Nanobody mutations against a ubiquinol-cytochrome c reductase iron-sulfur subunit

A loop glutamine, touched by both CDR2 and CDR3 of the starting nanobody, marks the binding site on the ubiquinol-cytochrome c reductase iron-sulfur subunit from Flavobacteriaceae. All structures and binding effects here are computed, and only experiments could confirm them.

Target sequence: MLRVSKGEFQQVKGEKQIERDFVVIQSHSMRYPIGIFKTQNSDYLASLMQCTHRGCELNIGGGIFNCPCHGSEFDPSGRVLEGLAEENLKSFEITADNENIYVHVS

Starting nanobody: QVQLVESGGGPVEAGGSLRLSCAASGRNLDEYAFAWFRQAPGKEREFLSVLFIKTGRQSIADSVKGRFTMSRDPAKITVYLQMNGLKPEDTAVYYCAATTQVVVLGTPSDKEFDDWGQGTQVTVSS

Predicted structure:
Amino acid sequence: MLRVSKGEFQQVKGEKQIERDFVVIQSHSMRYPIGIFKTQNSDYLASLMQCTHRGCELNIGGGIFNCPCHGSEFDPSGRVLEGLAEENLKSFEITADNENIYVHVS
Amino acid sequence: QVQLVESGGGPVEAGGSLRLSCAASGRNLDEYAFAWFRQAPGKEREFLSVLFIKTGRQSIADSVKGRFTMSRDPAKITVYLQMNGLKPEDTAVYYCAATTQVVVLGTPSDKEFDDWGQGTQVTVSS
């Protein structure tokens, strides 16, 4: 179980706190990072950032996952939107308490 | 826990180069991510780079990309920071840090790292 502080969705830029709607985390044992989107209802969606077409590492831009290799796109829940990928991203269950979210990787 | 000892700092002229070393000792060192941070006088600690030993994955801050390179000794856990094109604004204490916890990519916080070296001073003269 990977622990992530909810504070990671609040960034300090100068003297202001800025909310961001996603974070990317890396564990020491995993080859690919995990992208975590925060929804409008303060729910969290975690997807493995491995493209299901040919395994390229994804990035996040424009509020979605983007594959730089062949142009596949996936929504914040990991569902295929466009491109050569035919399968959704691997997703992870998230639980939370008042201060942290917990990504269940196994 | 891991003990970290930085070395290789010192004075250097602008435009010059330095290579910092961080010797790590402890158990299960391959389960760690190692990072470089720096702190200039009167400023907060700034993330520079991170290397995950088991996977070889690394990341470097945009502010030093193209000038600084992180690497490691393939035979042992010593991590390096090669610093080229040094500028007076690079003057800072440089720290090696380590963690077995999750690292948030982009701008990792120094609070994510459990073990720290004492730091090594880099002073870049104009």

Residues are numbered sequentially along each chain, not by an antibody scheme. Each round mutates the baseline, meaning the best nanobody so far, and is compared with it. Mutations carry forward only where stated.

1. Problem: What does Leu105Ile in CDR3 do? Solution: Predicted binding is weaker. Both residues make a backbone hydrogen bond with target Val24 and rest against Val24 and Gln26, so the contacts do not explain the loss. Branching nearer the backbone may fit less well.

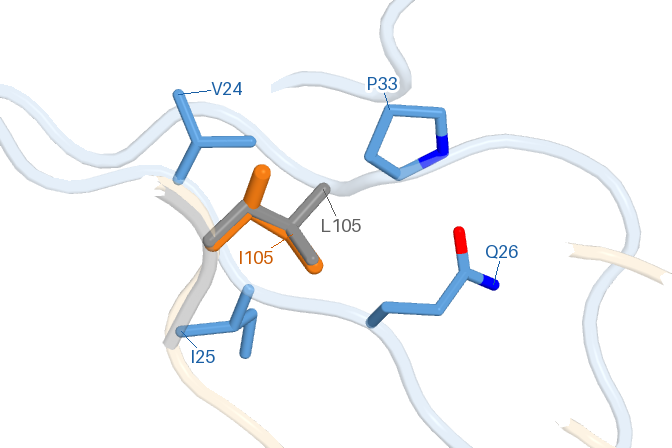
Leu105Ile, with the old side chain gray, the new one orange, and target Val24, Ile25, Gln26 and Pro33 blue. Only one of the repeated predictions is pictured each time, with dashes for its possible hydrogen bonds; some don't hold up in repeat predictions, and the text doesn't count them.

2. Problem: How does Phe52Trp in CDR2 fare? Solution: It brings a predicted gain and joins the baseline. Phenylalanine lies against target Gln26, Ser27 and His28, while tryptophan keeps Gln26 and His28. Its broader ring may cover these side chains well enough to outweigh losing Ser27.

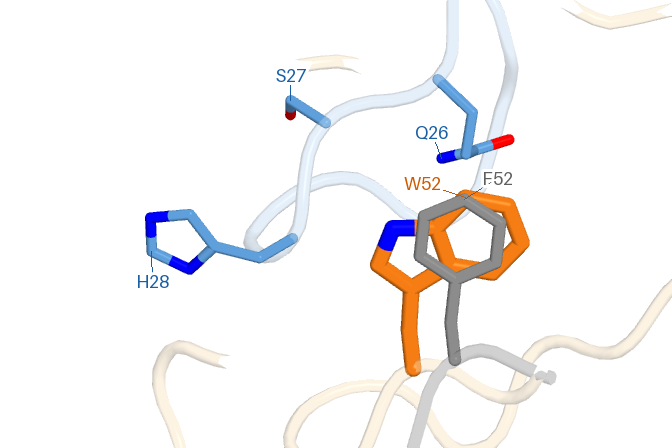
Phe52Trp beside target Gln26, Ser27 and His28.

3. Problem: What follows from Arg57Leu in CDR2? Solution: Predicted binding is much weaker. The binder's arginine forms a salt bridge with target Glu57, hydrogen-bonds to target Gln26 and the backbone of target Arg31, and touches Pro33. The variant cannot be placed reliably, plausibly because leucine has neither the charge nor the hydrogen-bond donors.

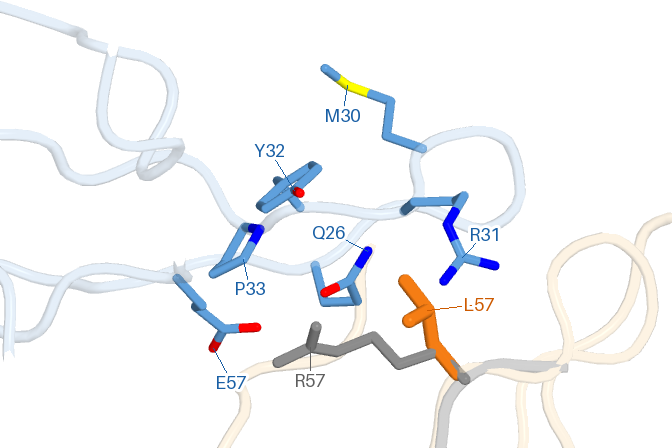
Arg57Leu laid onto the earlier pose, with target Gln26, Arg31, Pro33 and Glu57.

4. Problem: What is the effect of Val104Trp in CDR3? Solution: A large predicted loss results. Valine sits against Glu8 in a target helix, whereas the variant has no dependable binding arrangement. The indole may be too bulky for this space.

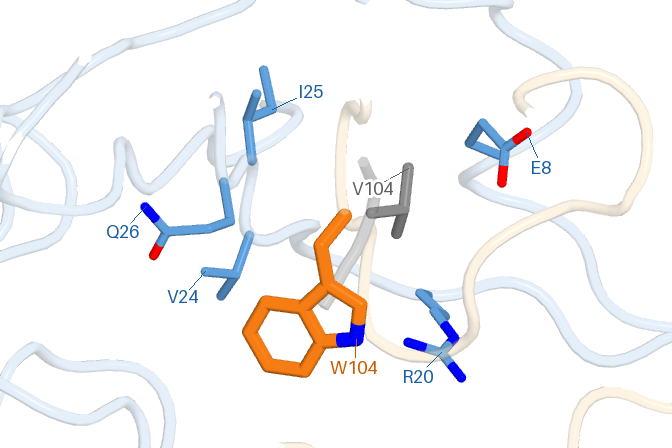
Val104Trp with target Glu8, Arg20 and Val24 to Gln26.

5. Problem: How does Glu31Asn in CDR1 compare? Solution: Predicted binding is far weaker. Glutamate touches target His28, and asparagine keeps that contact while adding a backbone hydrogen bond to it. The contacts leave the loss unexplained, though a negative charge may be favored near this histidine.

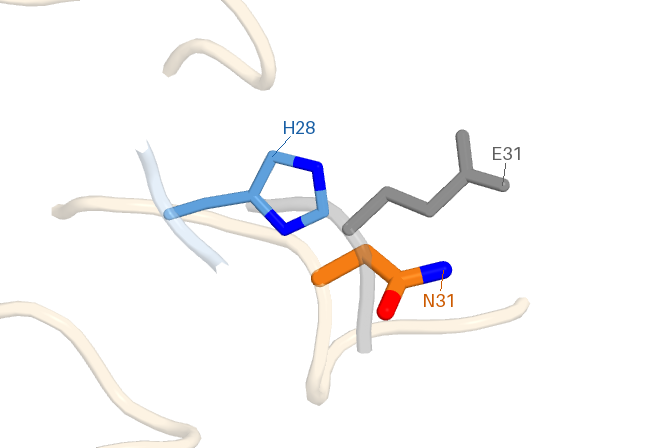
Glu31Asn beside target His28.

6. Problem: What happens with Val102Leu in CDR3? Solution: The predicted loss is large. Valine nestles among target Leu2, Ile25, Gln26 and Ser27, while the variant's placement is uncertain. Leucine is also hydrophobic, so its extra length or different branching is the likely difficulty.

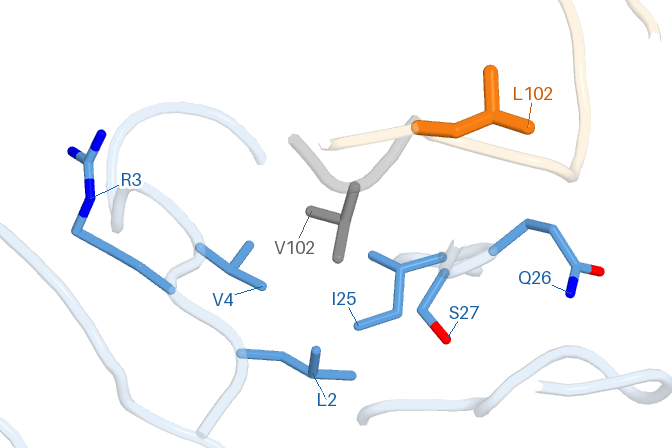
Val102Leu laid onto the earlier pose, with target Leu2 to Val4 and Ile25 to Ser27.

7. Problem: What do Arg57Met in CDR2 and Val102His in CDR3 do together? Solution: They make predicted binding much weaker, and no convincing complex emerges. Methionine cannot reproduce arginine's salt bridge to target Glu57, and histidine puts a polar ring where valine meets target Leu2 and Ile25. Either or both could be responsible.

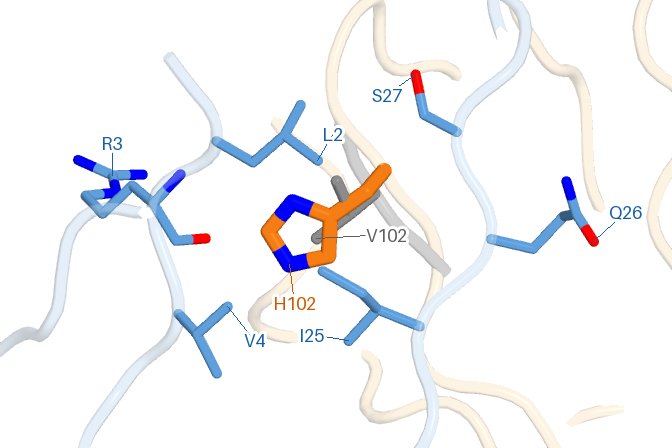
Val102His with target Leu2 to Val4 and Ile25 to Ser27.

8. Problem: How do Leu105Phe and Glu112Asp, both in CDR3, fare? Solution: The pair gives a large predicted loss, with no trustworthy docking. Phenylalanine may crowd the spot that leucine fills against target Val24 and Gln26, while aspartate retains the negative charge that the baseline holds near target Glu8. Their effects cannot be separated.

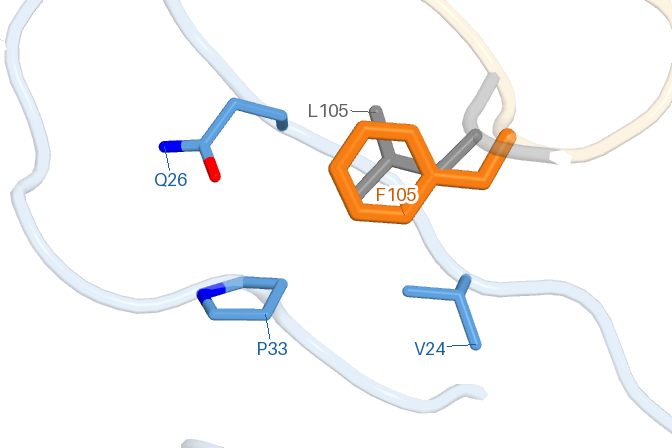
Leu105Phe with target Val24, Gln26 and Pro33.

9. Problem: What does Val104Thr in CDR3 change? Solution: Predicted binding weakens. The residues are similar in shape and both lean on target Glu8, so the contacts show no cause. Replacing a methyl with a hydroxyl may partly bury a polar group without a partner.

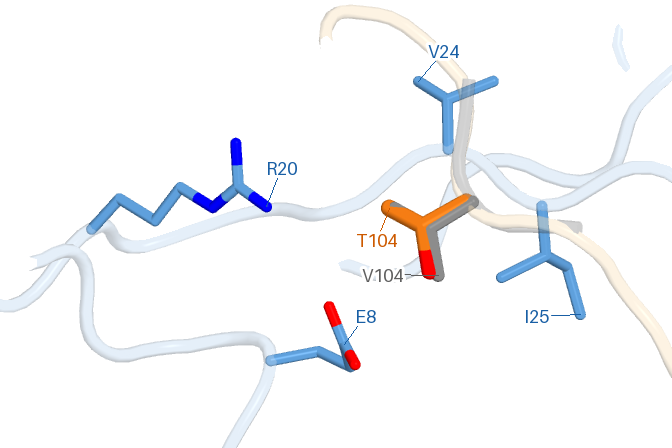
Val104Thr with target Glu8, Arg20, Val24 and Ile25.

10. Problem: What comes of Glu31Gly in CDR1 with Thr55Gly in CDR2? Solution: Predicted binding is far weaker. In the baseline, glutamate meets target His28 and threonine grazes His28, Ser29 and Met30. The variant finds no well-defined position. Glycines remove those side chains and may loosen the loops, but neither mutation can be blamed alone.

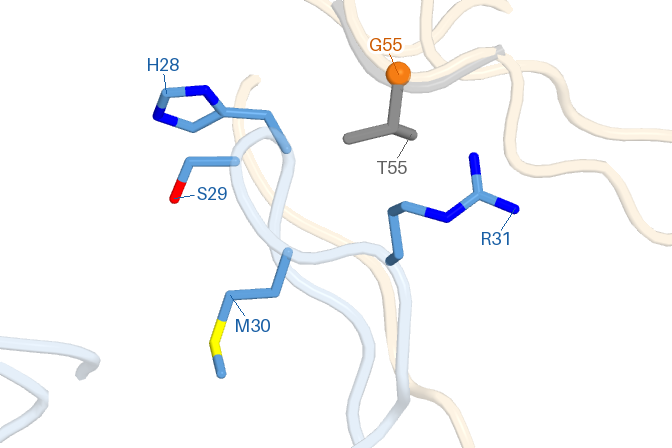
Thr55Gly laid onto the earlier pose, with target His28 to Arg31.

11. Problem: What is the effect of Glu112Gln in CDR3? Solution: Predicted binding is stronger, and Gln112 joins Trp52 in the baseline. Glutamate holds a negative charge close to target Glu8, whereas the similarly sized, neutral glutamine only brushes it. Relief of repulsion probably explains the gain.

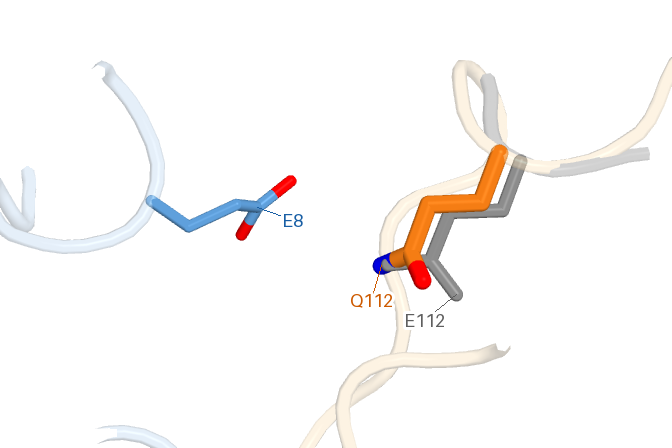
Glu112Gln beside target Glu8.

12. Problem: How does Leu105Val in CDR3 compare? Solution: It causes a large predicted loss. Valine keeps the backbone hydrogen bond and packing with target Val24 but no longer reaches Gln26. Together with the isoleucine result, this suggests that both leucine's reach and its shape matter.

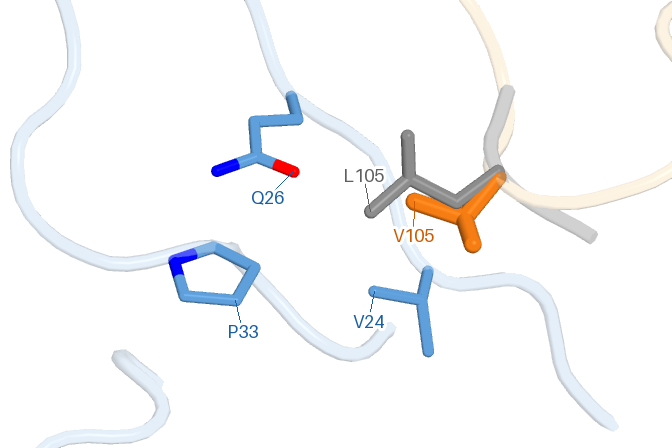
Leu105Val with target Val24, Gln26 and Pro33.

13. Problem: What happens with Arg57Gly in CDR2? Solution: Predicted binding becomes much weaker. Arginine's bonds to target Gln26, Arg31 and Glu57 vanish, binder Trp52 leaves Gln26, and binder Gln101 loses its hydrogen bond to target Arg3. New backbone hydrogen bonds link binder Thr107 and Ser109 to target Gln11 and Glu8, suggesting a shifted pose that fails to compensate.

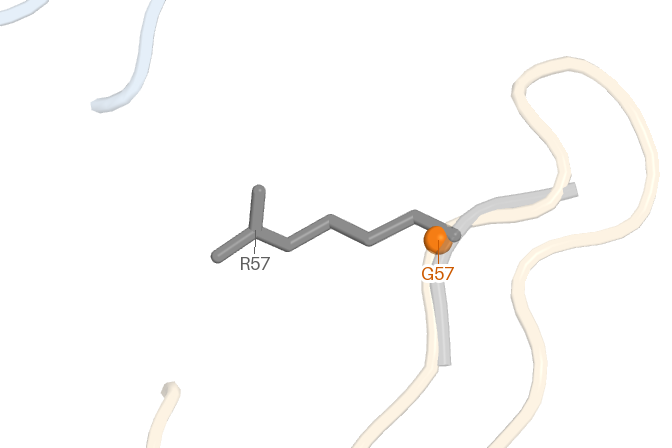
Arg57Gly with the old binder laid onto the new pose and no target residue close enough to draw.

14. Problem: What does Arg57Thr in CDR2 do? Solution: The result is a large predicted loss. Threonine makes no lasting target contact, and binder Trp52 again leaves target Gln26, although binder Gln101 and Ser109 gain contacts with target Arg3 and Glu8. A short polar side chain apparently cannot replace arginine's length and charge.

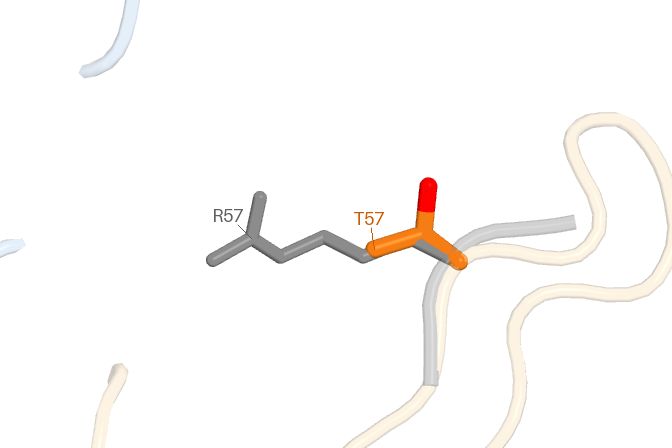
Arg57Thr with the old binder laid onto the new pose and no target residue within drawing range.

15. Problem: How does Val104Phe in CDR3 fare? Solution: Predicted binding is much weaker. Valine's contact with target Glu8 gives way to an unresolved complex. As with tryptophan, an aromatic ring seems too large here.

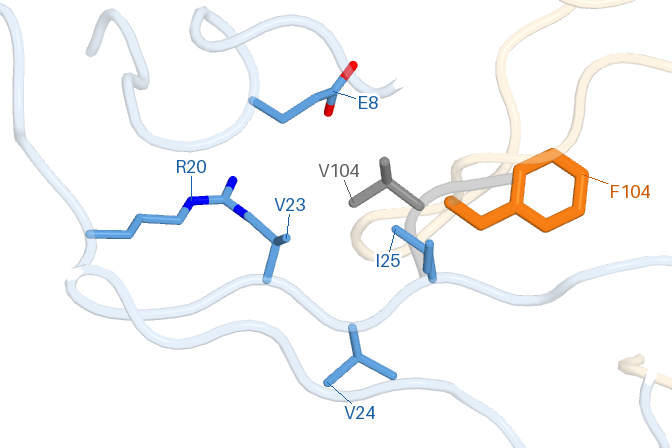
Val104Phe with target Glu8, Arg20 and Val23 to Ile25.

16. Problem: What follows from Lys54Thr in CDR2 with Val102Leu in CDR3? Solution: There is a large predicted loss, and the variant's position is uncertain. In the baseline, lysine skims target His28 and Ser29, while valine fits against Leu2 and Ile25 to Ser27. Round 6 suggests that Val102Leu could suffice for the loss, leaving threonine's effect unknown.

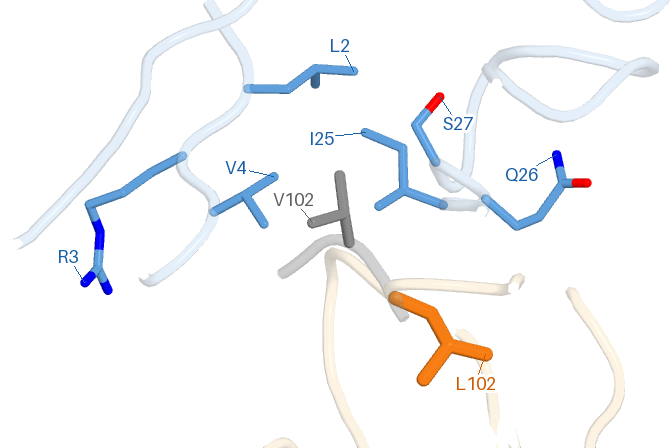
Val102Leu overlaid on the earlier pose, with target Leu2 to Val4 and Ile25 to Ser27.

17. Problem: What do Lys54Glu and Gln58Ile, both in CDR2, do together? Solution: They yield a predicted gain, and both enter the baseline. Where lysine only skims the target loop, glutamate hydrogen-bonds to His28 and rests against Ser29. Binder position 58 makes no lasting target contact before or after. The contacts point toward Glu54, but no variant isolates its contribution.

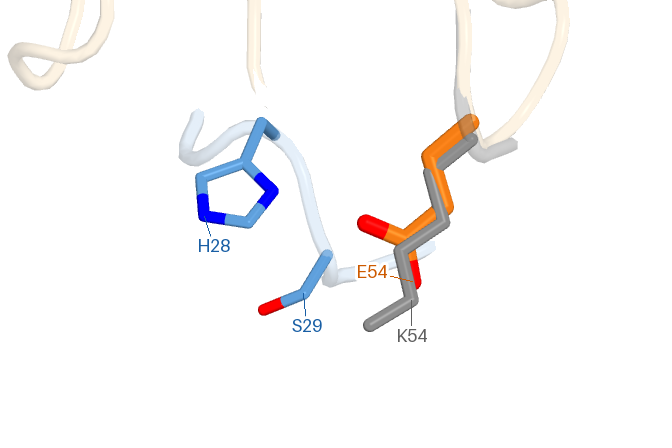
Lys54Glu beside target His28 and Ser29.

The best design overall carries Phe52Trp, Lys54Glu, Gln58Ile and Glu112Gln, and its predicted binding is much stronger than that of the starting nanobody.

Final nanobody: QVQLVESGGGPVEAGGSLRLSCAASGRNLDEYAFAWFRQAPGKEREFLSVLWIETGRISIADSVKGRFTMSRDPAKITVYLQMNGLKPEDTAVYYCAATTQVVVLGTPSDKQFDDWGQGTQVTVSS

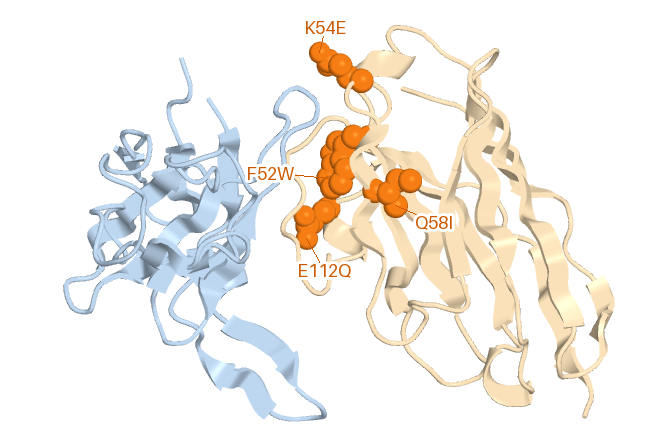
The final complex, with the target pale blue, the binder pale orange and the side chains that differ from the start as orange spheres.

The predictions favor a binder that surrounds target Gln26 with CDR2 and CDR3. In CDR2, this means arginine at 57, long and positive enough to link target Gln26, Arg31 and Glu57, and a broad aromatic ring at 52. Near target His28, they favor glutamate at binder position 31 and also at 54, although the latter is tested only alongside Ile58.

In CDR3, binder Val103 and Leu105 pair backbone to backbone with target Gln26 and Val24, while binder Gln101 hydrogen-bonds to target Arg3. The preferred side chains are compact valines at 102 and 104, leucine at 105, and neutral glutamine at 112. The predictions argue against replacing binder Arg57 or Glu31, enlarging 102 or 104, putting a hydroxyl at 104, using a beta-branched residue at 105, or leaving a negative charge at 112 beside target Glu8.